The target was an IS200/IS605 family transposase from Luteolibacter, or possibly one domain of it.

Target sequence: MPSTHLALHIHVVFSTKDRQPLIHANWRDRLHAYLGGVAKQLEVVPEAIGGVADHVHLLLGIPATVALAPVVRGIKAVSSRWVHEEIGLTKFSWQEGYGAVSVSLPTADG

Starting nanobody (VHH), numbered sequentially along the chain: QVQLQESGGGLVQAGGSLRLSCAASGNIRSILLMGWYRQAPGKEREFVAAILWDGSTSYADSVKGRFTISRDNAKNTVYLQMNSLKPEDTAVYYCASNAGRYWGQGTQVTVSS

Predicted starting complex, target first:
Amino acid sequence: MPSTHLALHIHVVFSTKDRQPLIHANWRDRLHAYLGGVAKQLEVVPEAIGGVADHVHLLLGIPATVALAPVVRGIKAVSSRWVHEEIGLTKFSWQEGYGAVSVSLPTADG
Amino acid sequence: QVQLQESGGGLVQAGGSLRLSCAASGNIRSILLMGWYRQAPGKEREFVAAILWDGSTSYADSVKGRFTISRDNAKNTVYLQMNSLKPEDTAVYYCASNAGRYWGQGTQVTVSS
Repeated sequence: MPSTHLALHIHVVFSTKDRQPLIHANWRDRLHAYLGGVAKQLEVVPEAIGGVADHVHLLLGIPATVALAPVVRGIKAVSSRWVHEEIGLTKFSWQEGYGAVSVSLPTADG
Repeated sequence: QVQLQESGGGLVQAGGSLRLSCAASGNIRSILLMGWYRQAPGKEREFVAAILWDGSTSYADSVKGRFTISRDNAKNTVYLQMNSLKPEDTAVYYCASNAGRYWGQGTQVTVSS
């Protein structure tokens, strides 16, 4: 039964290569929406996504049966391709690695 | 530019099986993620299954154990094997690549009781 799996809430952060400020404000929201779409296809719930010019942070609801590393790898690879093809910034790449910490979510208000 | 073409939909009795196909053409080297979505009348489109370039798969809870996604790289085609079909699986099934960057036109699946 799917309801027997525990959900984990993980705050994930990853940066552009060498922290270059490549994520311009005029397409940043499009990138964040796209990251959410990819996450959904990897069995995770994108609870919040934000960031600035050189990094993104994602709050992900992850079923306990899903490993985090393949999820983050998929999100990074697919979004990098999107930036190349949709935005046209061919020099864009993510820095290898990511930070992750488990968090407690607020109640239904937030 | 990527073009996606679904096939294999149709009418089937409950408990039966169908296999959907999604053939990709165009700039297929840009495809890292292929997936299936479905939409029943009056409902929101929902995720069904996906396969990444490295072969890892993911499924919606409602189809786990009944549906299997697979890929034939020689044919640039992704399949959705749908077993133990239920009337609730009735929907238009869409193939999508790279989390919805490219879509097919959809194929109807109707499961009769």

All structures and effects on binding were computed rather than measured.

The first variant carried T57I in the binder's CDR2, where the threonine only grazed target E43. The T57I variant was predicted to keep about the same affinity. The isoleucine was just as marginal to the interface, which probably explained the indifference, and the starting design remained the current lead.

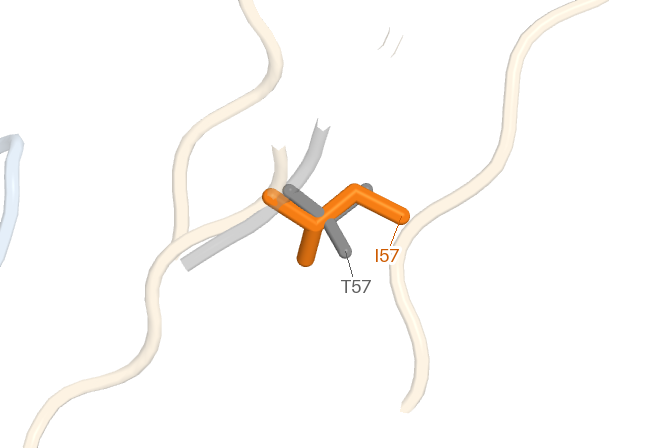
T57I, with the old side chain in gray and the new one in orange; target residues, blue in other close-ups, are too distant to be drawn. These views use one predicted model apiece and draw its polar contacts as dashes; some don't hold up in repeat predictions, and the text doesn't count them.

S30E/A99L altered CDR1 and CDR3 together. Binder S30 lay at the fringe of target R81 and E85, while A99 rested against target Y34 and V38. With both substitutions made, the binder was expected to bind much worse. No reliable pose emerged, and the pair was dropped. Leucine may have been too large for the alanine's place against the helix, although neither substitution was tested alone.

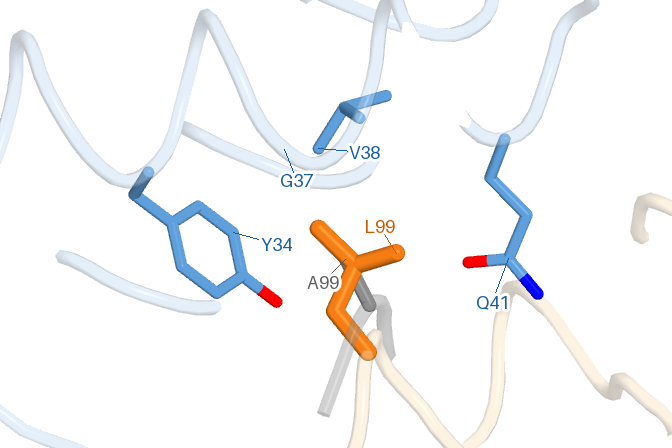
A99L with target Y34, G37, V38 and Q41.

S58K replaced a CDR2 serine that hydrogen-bonded to the backbone of target Q41 and lay against E43. The computed reading of S58K was a probable large loss in affinity. The binder could not be placed with confidence, and the variant was set aside. A long, charged lysine presumably gave up the hydrogen bond without finding a compensating fit, despite the nearby glutamate.

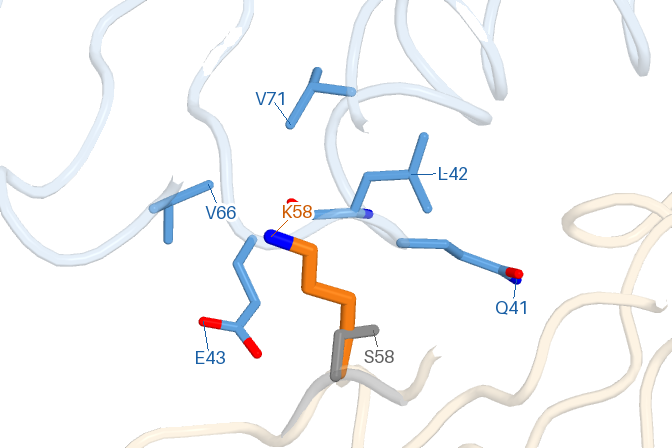
S58K, laid onto the earlier design's pose, with target Q41, L42, E43, V66 and V71.

R29E/S58Y changed the same serine along with CDR1 residue R29, which only brushed target R81. For this binder, the pair was predicted to help binding greatly, and it became the current lead. Y58 packed against target L42 and E43, binder L52 gained contact with target G74, and E29 remained at the edge of R81. The aromatic ring may have covered nonpolar surface that serine could not, and the charge reversal may have eased repulsion from R81, but this variant did not separate their contributions.

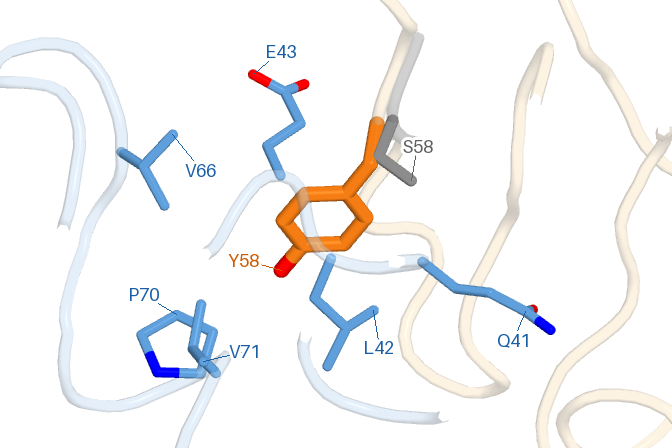
S58Y with target Q41, L42, E43, V66, P70 and V71.

L33G removed a CDR1 side chain that packed against target Q41. The L33G variant was predicted to lose much of its affinity relative to the current lead. It gave no dependable pose and was discarded. Glycine probably left a gap beside Q41 and may also have loosened the loop.

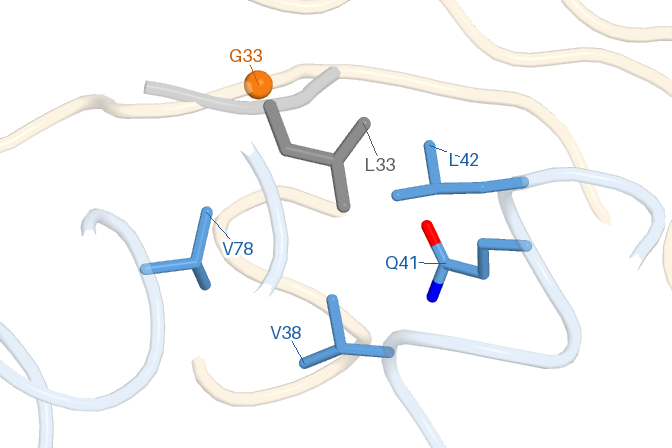
L33G, overlaid on the earlier design's pose, with target V38, Q41, L42 and V78.

E29S/Y58D replaced the binder glutamate bordering target R81 and the tyrosine lying on target L42 and E43. With these substitutions, the binder was expected to bind worse, and neither was kept. It adopted a different pose, in which D58 contacted target P70 and formed a salt bridge with R73, while S29 grazed target Q41. The new salt bridge apparently did not make up for the lost arrangement, though neither substitution could be blamed individually.

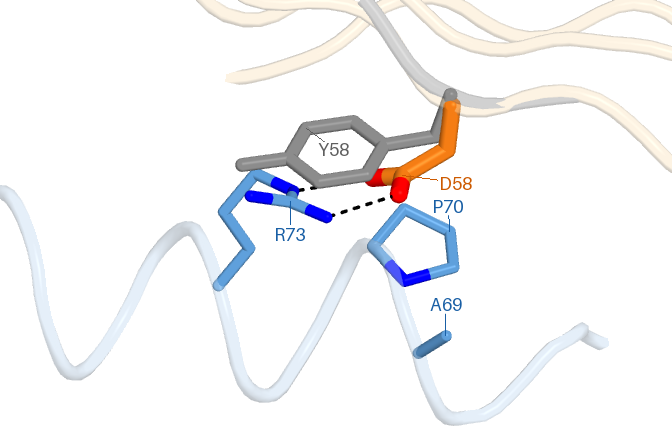
Y58D, with the old binder laid onto the new pose, beside target A69, P70 and R73.

L33V put a shorter hydrophobic residue in place of the binder leucine that met target Q41. The prediction for L33V pointed to a large loss in affinity. No convincing complex was obtained, and leucine was retained. Hydrophobicity alone seemed insufficient, perhaps because valine branches next to the backbone and lacks leucine's reach.

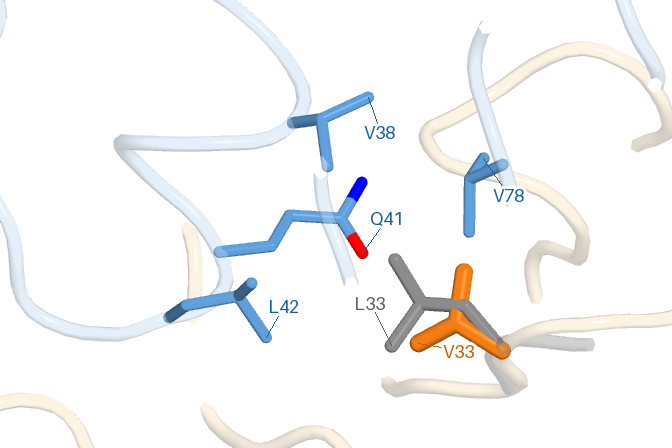
L33V, laid onto the earlier design's pose, with target V38, Q41, L42 and V78.

S30L changed a CDR1 serine that, in the current lead, rested against target R81. In the model, S30L severely hindered binding. The pose was uncertain, and the variant was rejected. A larger, nonpolar side chain was plausibly a poor neighbor for the charged target residues R81 and E85.

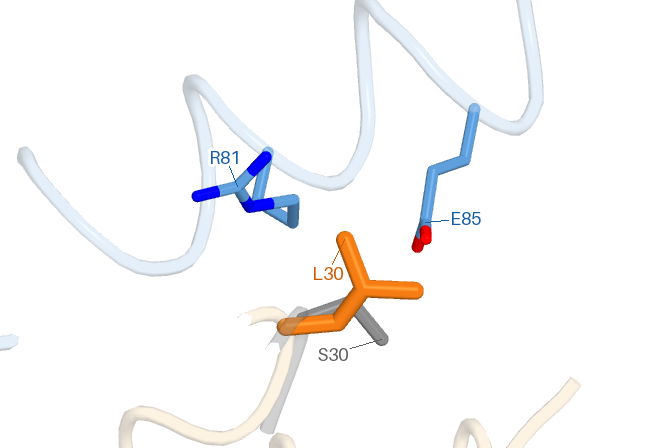
S30L with target R81 and E85.

L33Y introduced an aromatic ring where the binder's leucine touched target Q41. The L33Y variant was predicted to suffer a steep loss of affinity. It lacked a credible pose and was not kept. Together with glycine and valine, tyrosine suggested a space closely matched to leucine, with little tolerance for smaller or larger residues.

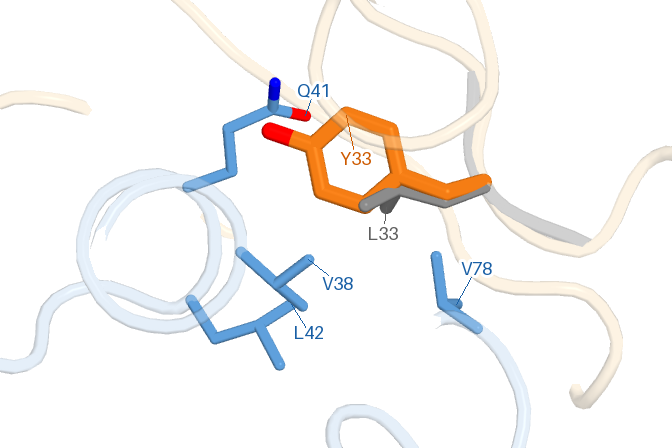
L33Y, superposed on the earlier design's pose, with target V38, Q41, L42 and V78.

L32M/Y58N altered binder L32, which sat on target A77 and V78, and binder Y58, which covered target L42 and E43. Once both were changed, the binder was expected to bind far worse. No pose could be trusted, and the current lead stood. Asparagine lacks tyrosine's broad packing surface and methionine is more flexible than leucine, so either or both could have been responsible.

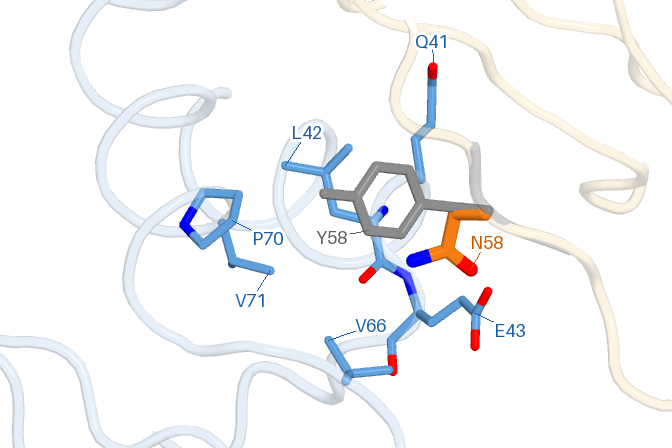
Y58N, laid onto the earlier design's pose, with target Q41, L42, E43, V66, P70 and V71.

N98M replaced a CDR3 asparagine that hydrogen-bonded through its backbone to target Y34 and packed against V78. The computed verdict on N98M was a probable sharp drop in affinity. The variant had no well-defined pose and was dropped. Methionine could in principle make the same backbone bond, so its longer side chain may instead have crowded the interface or altered the loop's shape.

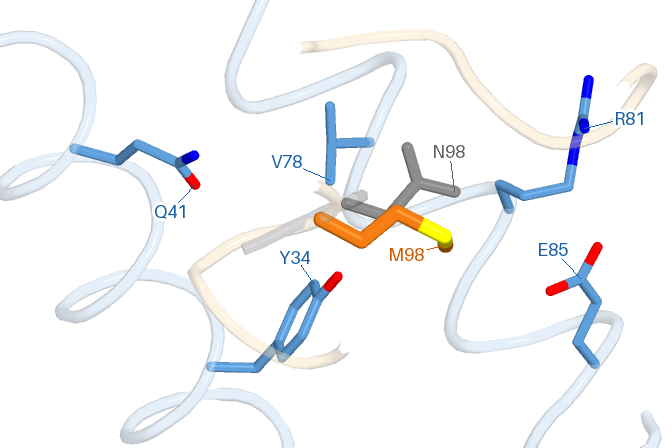
N98M with target Y34, Q41, V78, R81 and E85.

S30I/Y59L changed the binder serine against target R81 and a CDR2 tyrosine whose backbone hydrogen-bonded to target E43. For this binder, the combination was predicted to hinder binding greatly. It yielded no reliable complex and was not adopted. Isoleucine may have shared leucine's apparent mismatch at position 30, but an effect of Y59L could not be excluded.

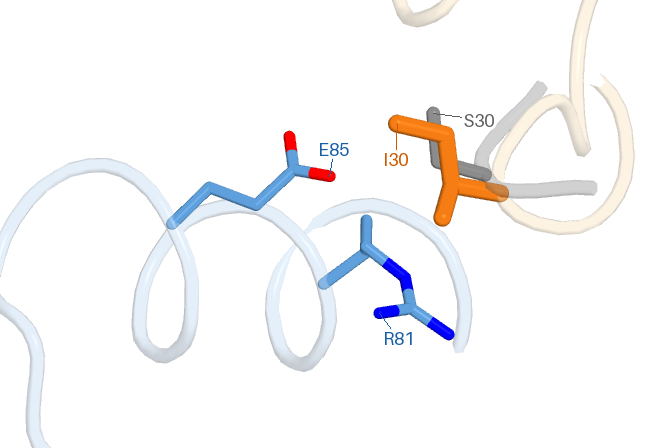
S30I with target R81 and E85.

S30Y exchanged that serine, the neighbor of target R81, for an aromatic residue. The S30Y variant was computed to lose a great deal of affinity and was discarded. Y30 nevertheless packed against target R81 and E85, so the contacts did not explain the loss. One possibility was that the ring screened these charges from water without offering a countercharge.

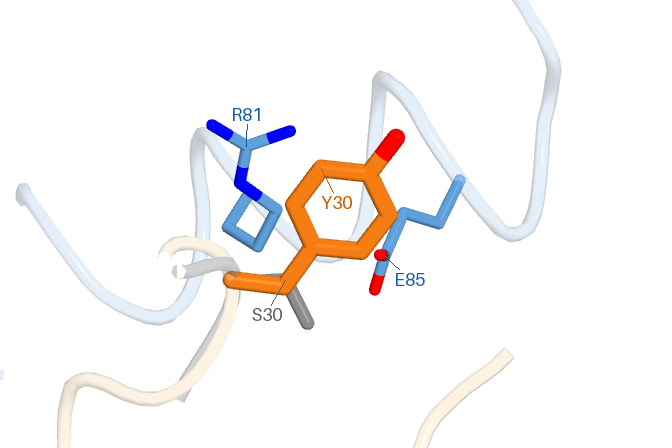
S30Y with target R81 and E85.

I31L altered a CDR1 residue that had no persistent contact with the target. With I31L made, the binder was expected to bind better, and this variant became the current lead. L31 likewise made no lasting contact, but binder L33 now packed against target L42, and binder Y102 hydrogen-bonded to target E85. The benefit was probably indirect, with the change in branching adjusting how CDR1 and its neighbors sat.

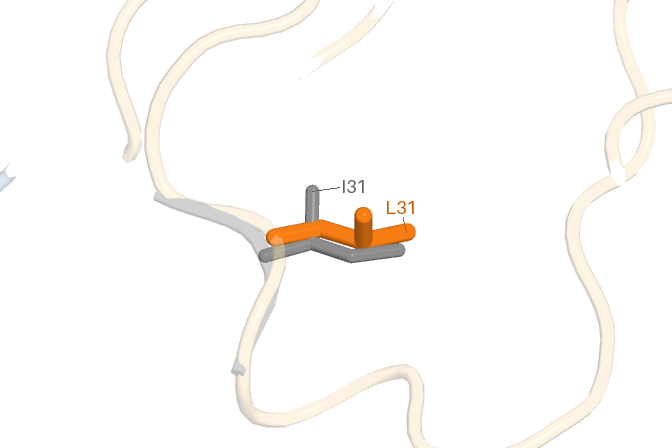
I31L, with no target residue near enough to be drawn.

R101L replaced the CDR3 arginine that formed a salt bridge with target E86. The prediction for R101L was a probable loss in affinity. L101 still touched E86 but could not pair with its charge, suggesting that proximity alone was a poor substitute for the ionic interaction. Arginine was retained.

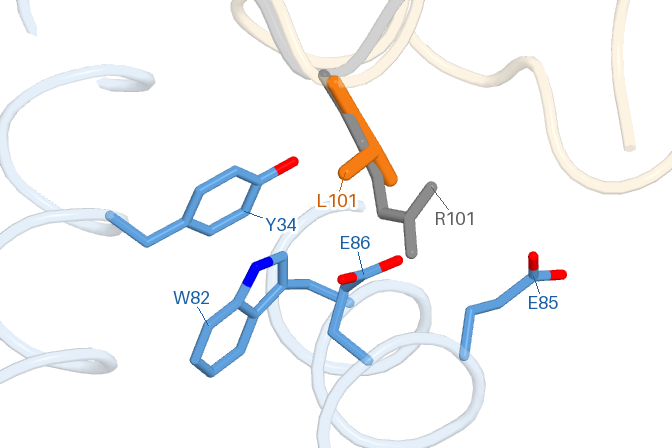
R101L with target Y34, W82, E85 and E86.

S30D placed an acidic residue where the binder's serine lay against target R81. For this binder, S30D was predicted to help binding greatly, and it was carried into the current lead. D30 formed a salt bridge with R81, and binder E29 now also packed against that arginine and paired with its charge. Binder R101 gained contact with target Y34, while the hydrogen bond from binder Y102 to target E85 disappeared. A short carboxylate probably suited R81 in a way that leucine, isoleucine and tyrosine had not. The earlier S30E was no fair test of charge, since it had come with A99L.

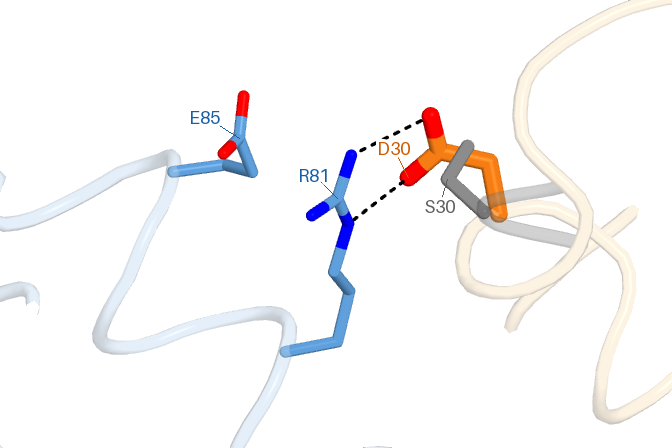
S30D with target R81 and E85.

E29R restored the starting residue at a binder position that now packed against target R81 and formed a salt bridge with it. The E29R variant was predicted to lose much of its affinity and was rejected. R29 had no stable target contact, and binder R101 left target Y34 and W82 while gaining a salt bridge with E85. Exchanging an attractive charge for a repulsive one beside R81 was the likely cause. This single substitution supported the value of E29, at least in a binder carrying D30.

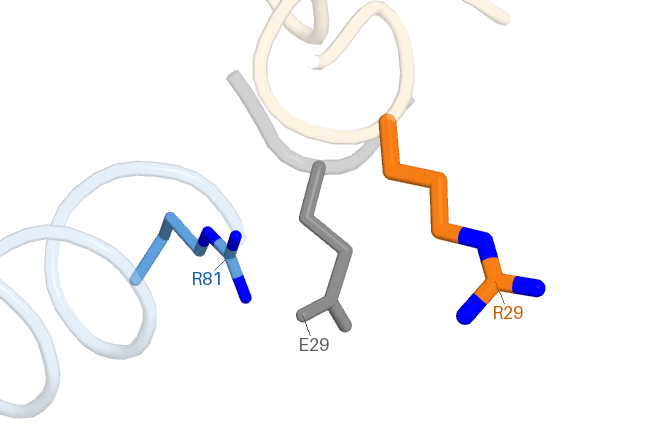
E29R with target R81.

E29T/S56R replaced the same binder glutamate paired with target R81, together with a CDR2 serine that only skimmed target P70. With both substitutions made, the binder was expected to bind much worse. No trustworthy pose was found, and neither was kept. Losing the acidic partner for R81 would have been consistent with E29R, although the bulk and charge of R56 might also have contributed.

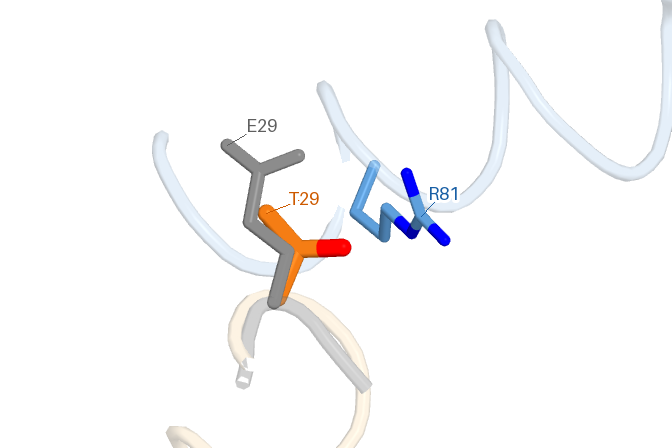
E29T, laid onto the earlier design's pose, with target R81.

The best design overall was R29E/S30D/I31L/S58Y. It was predicted to bind far better than the starting nanobody, and its interface was modelled with confidence.

Final sequence: QVQLQESGGGLVQAGGSLRLSCAASGNIEDLLLMGWYRQAPGKEREFVAAILWDGSTYYADSVKGRFTISRDNAKNTVYLQMNSLKPEDTAVYYCASNAGRYWGQGTQVTVSS

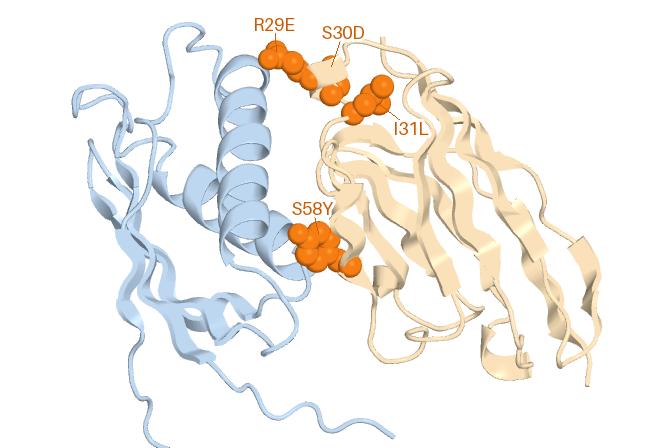
The final complex, with the target in pale blue, the binder in pale orange and the side chains that differ from the start as orange spheres.

The predictions favored closely fitted nonpolar residues against the target's helices, flanked by complementary charges. Binder L32 covered target A77 and V78, L52 met L42 and G74, W53 lay along R73, G74 and A77, and an aromatic Y58 spanned L42, E43 and V71. Target Q41 was held by binder L33 and framework residues Y37 and F47. In CDR3, N98 hydrogen-bonded through its backbone to target Y34, and the small A99 fitted against Y34 and V38. Among the charges, the predictions favored acidic residues at binder positions 29 and 30 facing target R81, and arginine at 101 facing target E86. Binder D54 and K64 paired with target R73 and E43, respectively, although they, like Y37, F47, L52 and W53, were never varied. Away from direct contact, leucine was preferred to isoleucine at binder position 31.

The predictions disfavored bulky uncharged residues at binder position 30, a positive charge at 29 or 58, smaller or larger replacements for L33, methionine at 98 and loss of the charge at 101. Enlarging A99, altering L32 or trading Y58 for a small polar residue also appeared unfavorable, but only in paired substitutions.